Edits to a nanobody against a DUF493 domain-containing protein

The target is a DUF493 domain-containing protein from Helicobacter, and the binder is a nanobody.

Target sequence: MQEIEGKPQIDYPTQWEYRIIGKDKKELEEIVKGIFPSSYTLKDGNTSHGGKFVSIVVSTEVASEEERNELFAKLKNHPHISMVL

Starting nanobody, numbered sequentially along the chain: QVQLVESGGGVVQPGRSLRLSCAASGSDFGVVDIGWYRQAPGKQRELVASILVVLDVINYADSVKGRFTISRDNSKNTMYLQMNSLKPEDTAVYYCYADVYTVSPSSGLQFYDYWGQGTQVTVSS

The predicted pose of the binder on its target:
Amino acid sequence: MQEIEGKPQIDYPTQWEYRIIGKDKKELEEIVKGIFPSSYTLKDGNTSHGGKFVSIVVSTEVASEEERNELFAKLKNHPHISMVL
Amino acid sequence: QVQLVESGGGVVQPGRSLRLSCAASGSDFGVVDIGWYRQAPGKQRELVASILVVLDVINYADSVKGRFTISRDNSKNTMYLQMNSLKPEDTAVYYCYADVYTVSPSSGLQFYDYWGQGTQVTVSS
């Protein structure tokens, strides 16, 4: 579950972005394809990590806090994801 | 919105030191990754040093290892690059970089990246 300081009241449905950090960009993209429904978009993350880590941003519409947290948990529990935000 | 402002550049002789600062302005954002890039005339912009804040990993380009040190002060809003033993090949415009996130009721969680305007470092005899 993503830690967000404070407790803003989120109006659903909403767009939600997940930052996913790992070792291999193609692998991260395949993991996302297996977890997310077909309606998502990807953005490249930054490259300031010197090639040791890669990052992508996944954007999707979430209908509820339950759906948001479910997607986060699936990502966080994947062994080849180093960090999810 | 976040703005990044670099300072501390200048002209120095080889072997001397400079300290660059990057001040971030804006509110209500978290930090994923911060760092410094540089671009010499006729070359591509290259990574110098970074802190991947969310994993607590510091990375340096091979060409600056042992000479440059990236750090943050007690405030998350300013980072530094201490550049020791400067060489003519370190001459470049230095840019700070930040990758941040915000959260709001209307737009949820979003990630953004920002660049500073650059500060010139010239190392020459």

Every structure and every binding outcome described here was computed by a prediction model, not measured in a laboratory.

Trial 1 made three edits to the starting design, which served as the first incumbent: L55V in CDR2, and D99T and G108I in CDR3. The variant was far less likely to bind, by the model, and the incumbent stayed. L55 had rested against the target's F53 and M83, D99 had formed a salt bridge with the target's R19, and G108 had only grazed T14, Q15 and W16. The model settled on no trustworthy placement for the variant. Threonine carries no charge to pair with R19, which may have contributed, but the three edits cannot be separated.

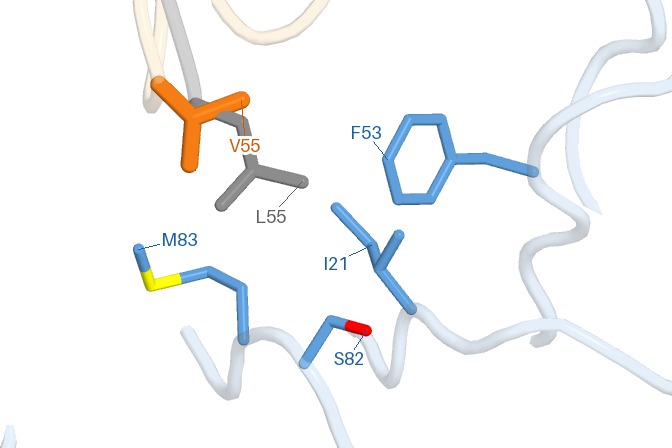
L55V near the target's I21, F53, S82 and M83, with the variant laid onto the earlier pose; the old side chain is gray, the new one orange and the target blue. Only one of the repeated predictions is pictured each time, with dashes for its possible hydrogen bonds; the text counts only contacts that most of the models share.

Trial 2 made one edit, L52F, in CDR2. It was expected to hurt badly, and the incumbent stayed. L52 had sat against the target's I21, H49 and F53, a mostly greasy patch. Phenylalanine is greasy too, so loss of hydrophobicity is not the explanation; its greater bulk may have been hard to accommodate. The model gave no reliable pose that could show where the ring went.

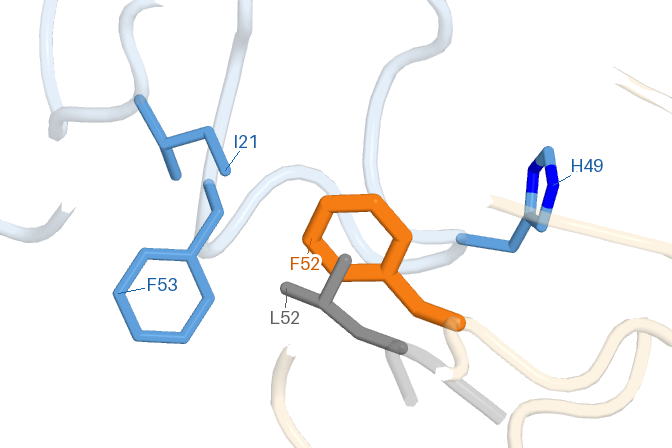
L52F near the target's I21, H49 and F53.

Trial 3 combined four edits: F29Y and V32I in CDR1, and L109Q and D113R in CDR3. The variant outperformed the incumbent in silico by a plain margin and replaced it. L109 had touched the target's Q2 and W16, while its backbone hydrogen-bonded with that of E17. Q109 kept W16 and the backbone pairing, and its side chain added hydrogen bonds to the backbones of E17 and L85. I32 reached R19 as well as L85, R113 met N46, and Y29 only brushed E3 and I4. In exchange, D33 and Y97 lost their hydrogen bonds to N46. The polar side chain of Q109 probably helped, though the trial does not isolate it.

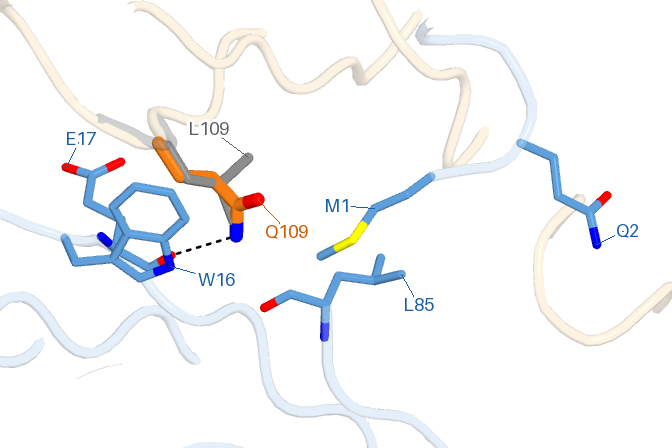
L109Q near the target's M1, Q2, W16, E17 and L85.

Trial 4 made the single edit L55K, in CDR2. The modelled interface deteriorated severely, so the incumbent was kept. L55 had lain against the target's F53 and M83. In the variant the nanobody took up a different pose, in which the side chain of K55 hydrogen-bonded to the backbones of K76, H78 and I81. Those bonds did not rescue the prediction. A likely reason is that a charged lysine is poorly suited to the greasy surroundings that leucine had occupied.

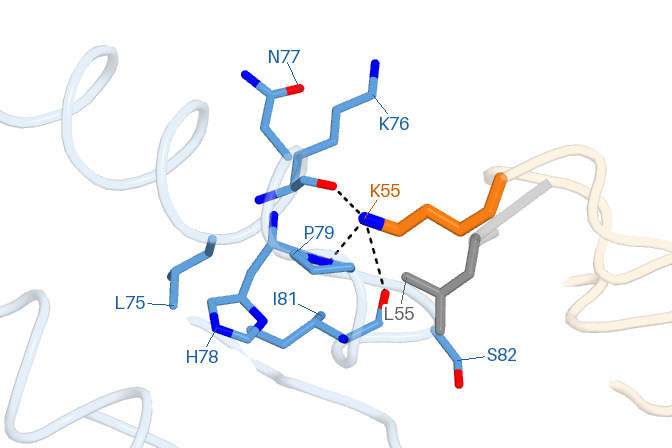
L55K near the target's L75, K76, N77, H78, P79, I81 and S82, with the old binder laid onto the new pose.

Trial 5 made the single edit Q110R, in CDR3. It was predicted to be helpful, by a plain margin, and R110 joined the incumbent. Q110 had rested against the target's E17, and R110 did the same. Elsewhere, P105 lost its contact with Q9. The listed contacts therefore show little gain, but arginine is positive and E17 negative, so attraction between the charges is a reasonable inference, even though no salt bridge was modelled.

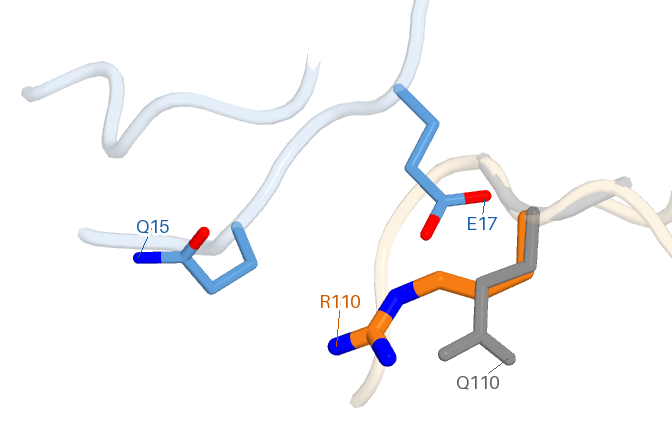
Q110R near the target's Q15 and E17.

Trial 6 combined N59L in CDR2 with G108Y and Q109F in CDR3. The variant was much less likely to bind, by the model, and was dropped. N59 had touched the target's H49, G108 had skimmed T14, Q15 and W16, and Q109 had held the backbones of E17 and L85 through its side chain. Phenylalanine cannot make such side-chain hydrogen bonds, which may be part of the reason. The variant had no dependable pose, and the trial does not apportion blame.

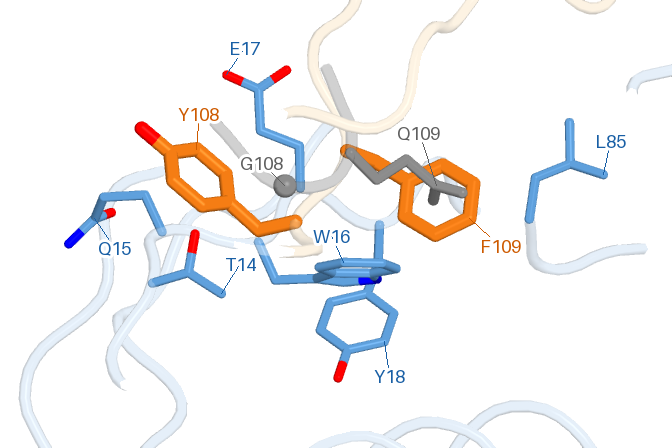
Q109F and G108Y near the target's T14, Q15, W16, E17, Y18 and L85, with the variant laid onto the earlier pose.

Trial 7 combined V31I in CDR1, L55F and V57M in CDR2, and F111S in CDR3. It underperformed the incumbent in silico by a wide margin, and the incumbent stood. V31 had no steady contact with the target, L55 touched F53 and M83, and V57 touched F53. F111 was the busiest of the four: it lay against E17, Y18, R19, V57 and L85, and its backbone hydrogen-bonded to E17. Serine is small and polar and could not fill that space, a plausible but unisolated cause of the model's failure to place the variant.

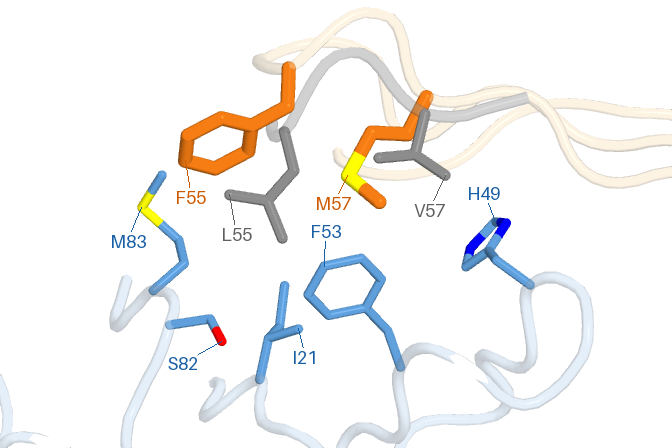
L55F and V57M near the target's I21, H49, F53, S82 and M83, with the variant laid onto the earlier pose.

Trial 8 combined D33Y in CDR1 with Y101R and P105V in CDR3. The modelled interface improved plainly, and all three edits were carried forward. D33 had only grazed the target's N46 and H49; Y33 settled against H49. V105 exchanged P105's contact with P8 for one with Q9 and kept the backbone hydrogen bond with D11. R101 gave up Y101's contact with I4 and merely skimmed Q2. Nearby, the side chains of S50 and R113 gained hydrogen bonds to the backbones of H49 and D44, while V54 lost its firm contacts with M83 and L85. An aromatic ring beside H49 is a plausible benefit, but three edits arrived together.

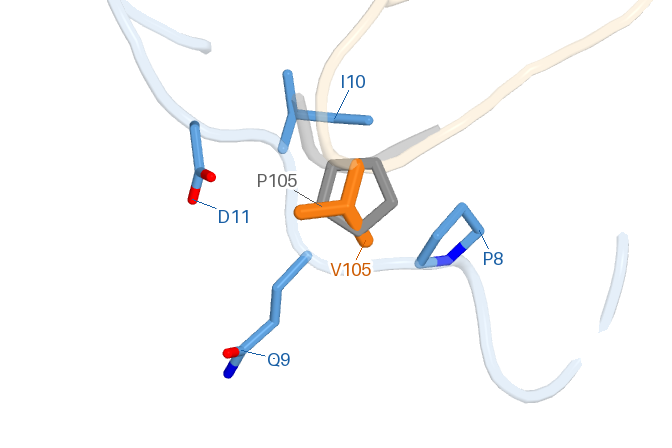
P105V near the target's P8, Q9, I10 and D11.

Trial 9 combined V54L in CDR2 with D99M and F111W in CDR3. It was expected to hurt greatly, and the incumbent remained. V54 had lightly touched the target's I21, M83 and L85, D99 had paired with R19, and F111 had filled its place among E17, Y18, R19, V57 and L85. Methionine removes the charge facing R19, and tryptophan is bulkier than phenylalanine. Either might have contributed to the lack of a credible pose.

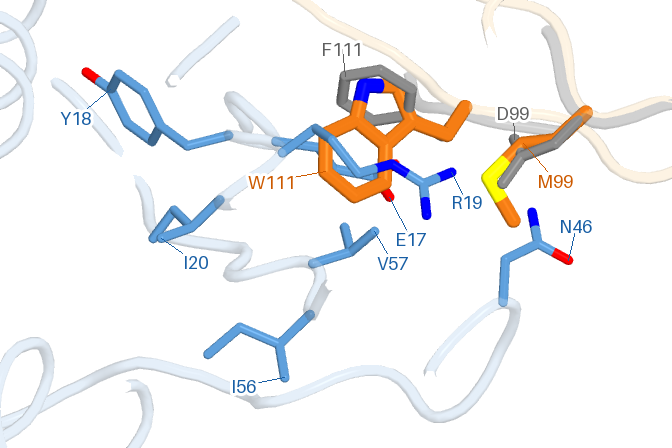
F111W and D99M near the target's E17, Y18, R19, I20, N46, I56 and V57, with the variant laid onto the earlier pose.

Trial 10 combined four CDR3 edits: Y97V, D99E, R101F and F111L. The model judged the variant far less likely to bind, and it was not kept. Y97 had no steady contact with the target and R101 only grazed Q2, whereas D99 and F111 held the places just described. Glutamate keeps the negative charge of D99, so charge loss cannot explain this result. Leucine's lack of an aromatic ring at 111 is one possible reason, but the model offered no firm pose to test it against.

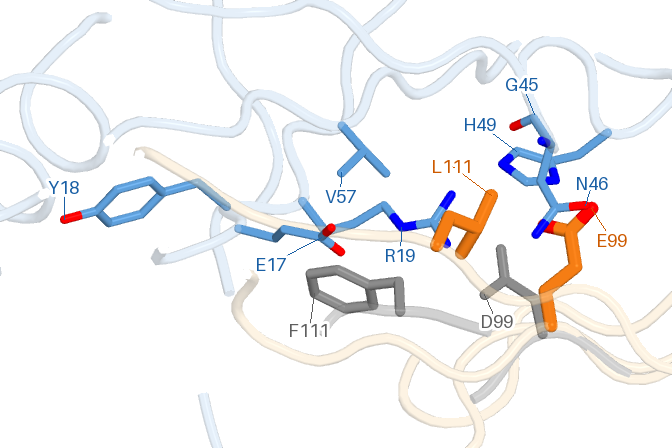
F111L and D99E near the target's E17, Y18, R19, G45, N46, H49 and V57, with the variant laid onto the earlier pose.

Trial 11 combined L52A and L55K in CDR2 with R113K in CDR3. It was predicted to be very harmful, and the incumbent held. L52 had covered the target's I21, H49 and F53, and L55 had covered F53 and M83. R113 had hydrogen-bonded through its side chain to the backbone of D44 and rested on G45. Alanine offers much less greasy surface than leucine, and L55K had already done badly alone in trial 4, so lost hydrophobic contact is a fair inference.

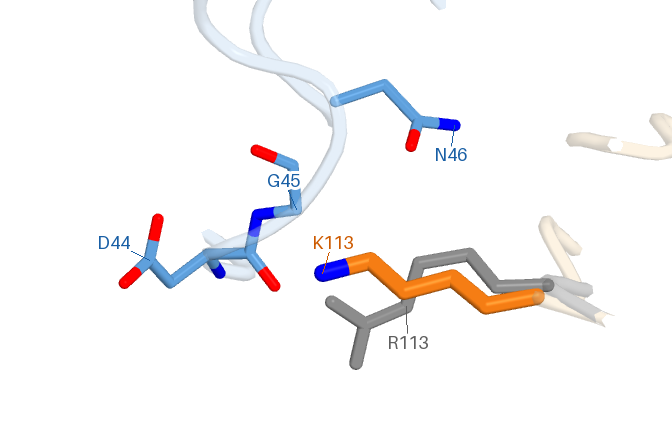
R113K near the target's D44, G45 and N46, with the variant laid onto the earlier pose.

Trial 12 combined Y33D in CDR1 with Q109L and R113D in CDR3, returning three positions to their starting residues. The modelled interface was much worse, and the incumbent stayed. D33 only brushed the target's N46 and T47 where Y33 had met H49. L109 kept W16 and the backbone pairing with E17 but lost the side-chain hydrogen bonds to E17 and L85, and D113 barely reached N46. V54 regained M83 and L85, evidently without compensating. The loss of polar side-chain bonds may have mattered, though the edits came together.

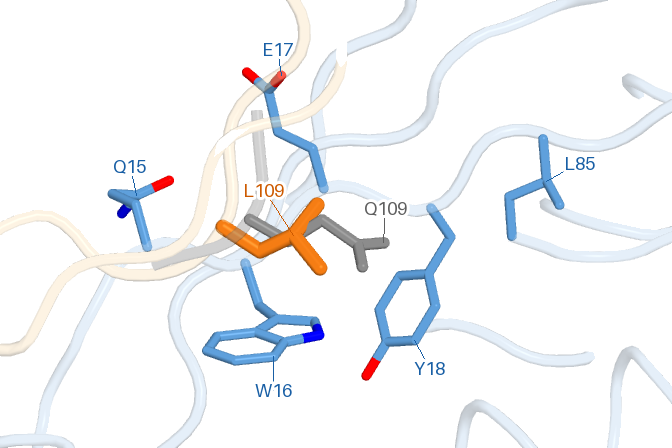
Q109L near the target's Q15, W16, E17, Y18 and L85.

Trial 13 combined V105P, Q109L and R113D, all in CDR3. It underperformed the incumbent in silico, plainly but less drastically than trial 12, and was set aside. P105 touched the target's P8 and Q9 and kept its backbone bond with D11, so little was lost there. L109 again lacked the side-chain bonds to the backbones of E17 and L85, and D113 had no steady contact where R113 had held D44 and G45. Those lost polar contacts are the likeliest reason, shared between two positions.

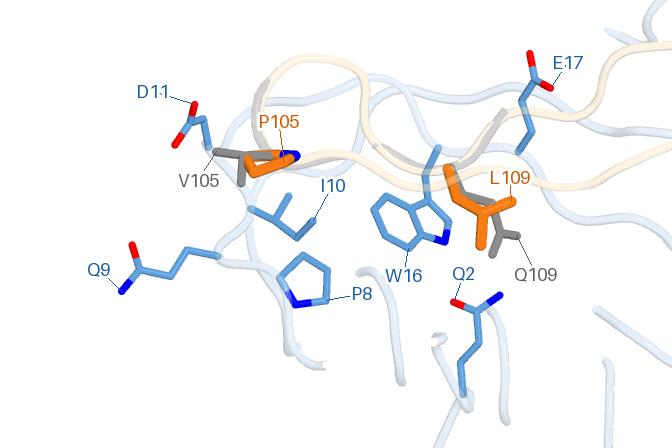
Q109L and V105P near the target's Q2, P8, Q9, I10, D11, W16 and E17.

Trial 14 combined I32F in CDR1 with Q109M, R110I and R113Y in CDR3. The variant was far less likely to bind, by the model, and the incumbent was retained. I32 had touched the target's L85, Q109 had bonded to the backbones of E17 and L85, R110 had lain by E17, and R113 had held D44 and G45. The edits removed two positive charges and a polar side chain, which may explain why no convincing pose emerged.

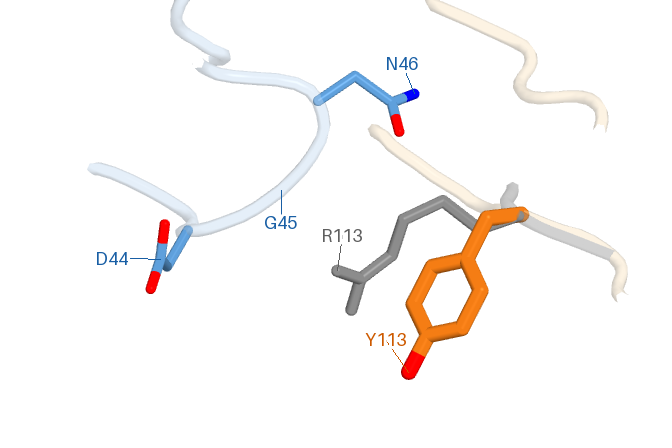
R113Y near the target's D44, G45 and N46, with the variant laid onto the earlier pose.

Trial 15 made the single edit Y33D, in CDR1. It was expected to hurt badly, and Y33 was kept. D33 formed a salt bridge with the target's R19 and a hydrogen bond to N46, contacts that look attractive on paper. Yet the pose shifted: Y33's contact with H49 disappeared, L52 lost H49 and F53, and S50 lost its bond to H49's backbone. The new polar contacts probably did not repay those losses, though the contacts alone do not settle why the drop was so large.

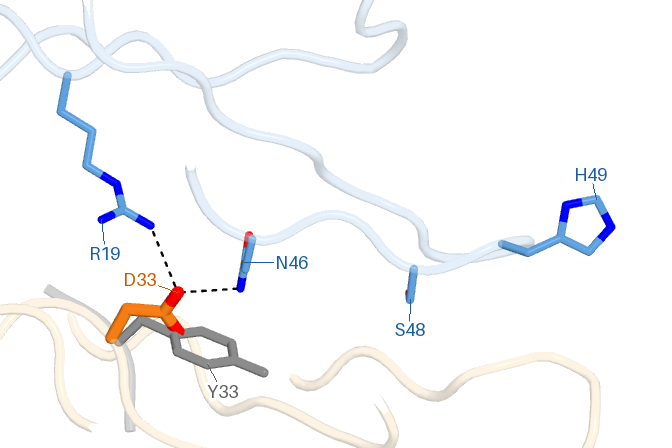
Y33D near the target's R19, N46, S48 and H49.

Trial 16 combined I32L in CDR1, L52E in CDR2 and R101L in CDR3. The prediction was much poorer, and the incumbent was unchanged. I32 had touched the target's L85, L52 had covered I21, H49 and F53, and R101 had only skimmed Q2. Glutamate places a negative charge where a greasy side chain had been, a likely contributor to the absence of a trusted pose, although the trial does not isolate it.

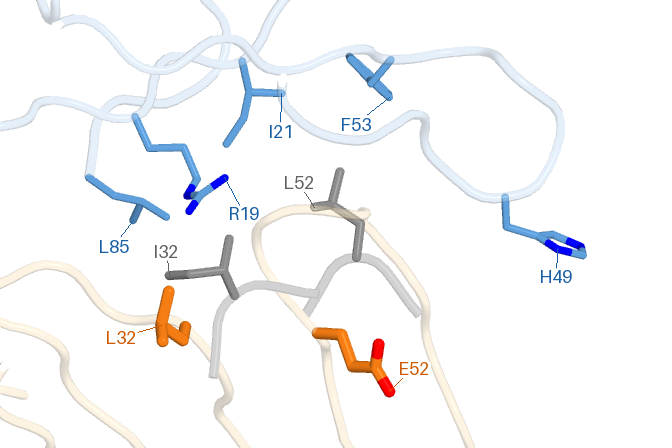
L52E and I32L near the target's R19, I21, H49, F53 and L85.

Trial 17 combined I32M in CDR1, V54A in CDR2, and S107Y and Q109H in CDR3. It was predicted to be strongly harmful and was not adopted. I32 had met the target's L85, V54 had lightly touched I21, M83 and L85, S107 had grazed T14 and Q15, and Q109 had made its two side-chain bonds to backbone. Histidine is polar too, so polarity alone may not be enough at 109. Tyrosine's bulk at 107 is another possible cause.

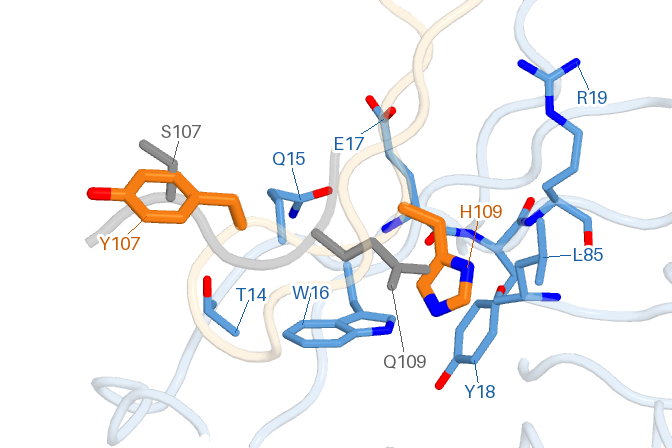
Q109H and S107Y near the target's T14, Q15, W16, E17, Y18, R19 and L85, with the variant laid onto the earlier pose.

Trial 18 combined Y33E in CDR1 with V103T and F111K in CDR3. The variant fell far below the incumbent in silico, and the incumbent stood. Y33 had rested on the target's H49, V103 had grazed P8, I10 and W16, and F111 had sat among E17, Y18, R19, V57 and L85. Lysine lacks the aromatic ring and brings a positive charge close to R19, a plausible source of trouble, but the model found no secure pose and the edits cannot be separated.

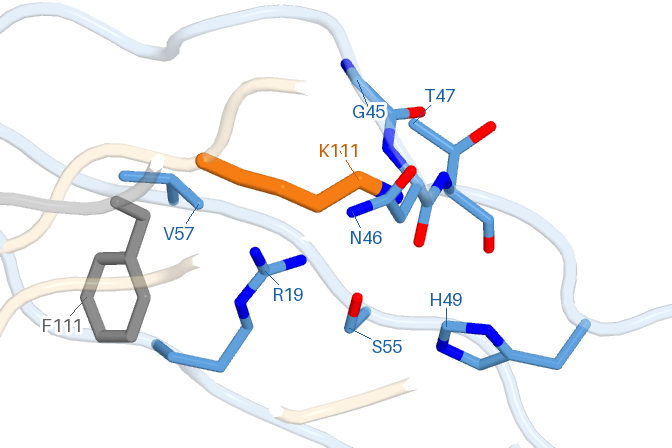
F111K near the target's R19, G45, N46, T47, H49, S55 and V57, with the variant laid onto the earlier pose.

The overall best was the incumbent set in trial 8, predicted to be far better than the starting design. It carries F29Y, V32I, D33Y, Y101R, P105V, L109Q, Q110R and D113R.

Final design: QVQLVESGGGVVQPGRSLRLSCAASGSDYGVIYIGWYRQAPGKQRELVASILVVLDVINYADSVKGRFTISRDNSKNTMYLQMNSLKPEDTAVYYCYADVRTVSVSSGQRFYRYWGQGTQVTVSS

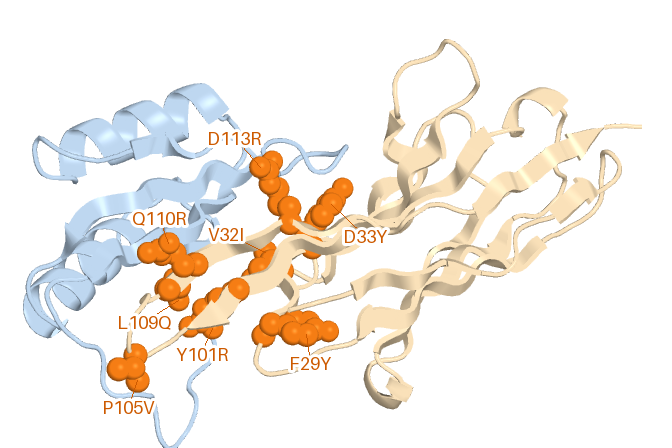
The whole final complex, with the target pale blue, the binder pale orange and the side chains that differ from the start as orange spheres.

What this target wants, so far as the predictions show, is a greasy CDR2 beside a CDR3 that mixes one large aromatic with polar and charged side chains. L52 and L55 cover the target's I21, F53 and M83. The predictions favor leucine at both; phenylalanine at 52 and lysine at 55 each did great harm alone. V57 also touches F53, but its one replacement came in company.

In CDR3, F111 fills the space among E17, Y18, R19, V57 and L85. Serine, tryptophan, leucine and lysine all appeared there in failed combinations, which favors phenylalanine without proving it. D99 pairs with R19, and no replacement succeeded, even glutamate, though none was tried alone. At 109, glutamine is favored for its side-chain bonds to the backbones of E17 and L85. At 110, arginine beside E17 improved the prediction by itself. At 113, arginine is favored for its reach to D44 and G45, with evidence only from combinations. V105 meets Q9 and bonds to D11 through its backbone, which proline also managed.

In CDR1, Y33 suits H49, and the predictions advise against returning it to aspartate in the final design. I32 touches L85, where larger or reshaped greasy side chains appeared only in failed combinations. Above all, avoid putting charge into the CDR2 patch, and do not assume that a new salt bridge or hydrogen bond repays a shifted pose.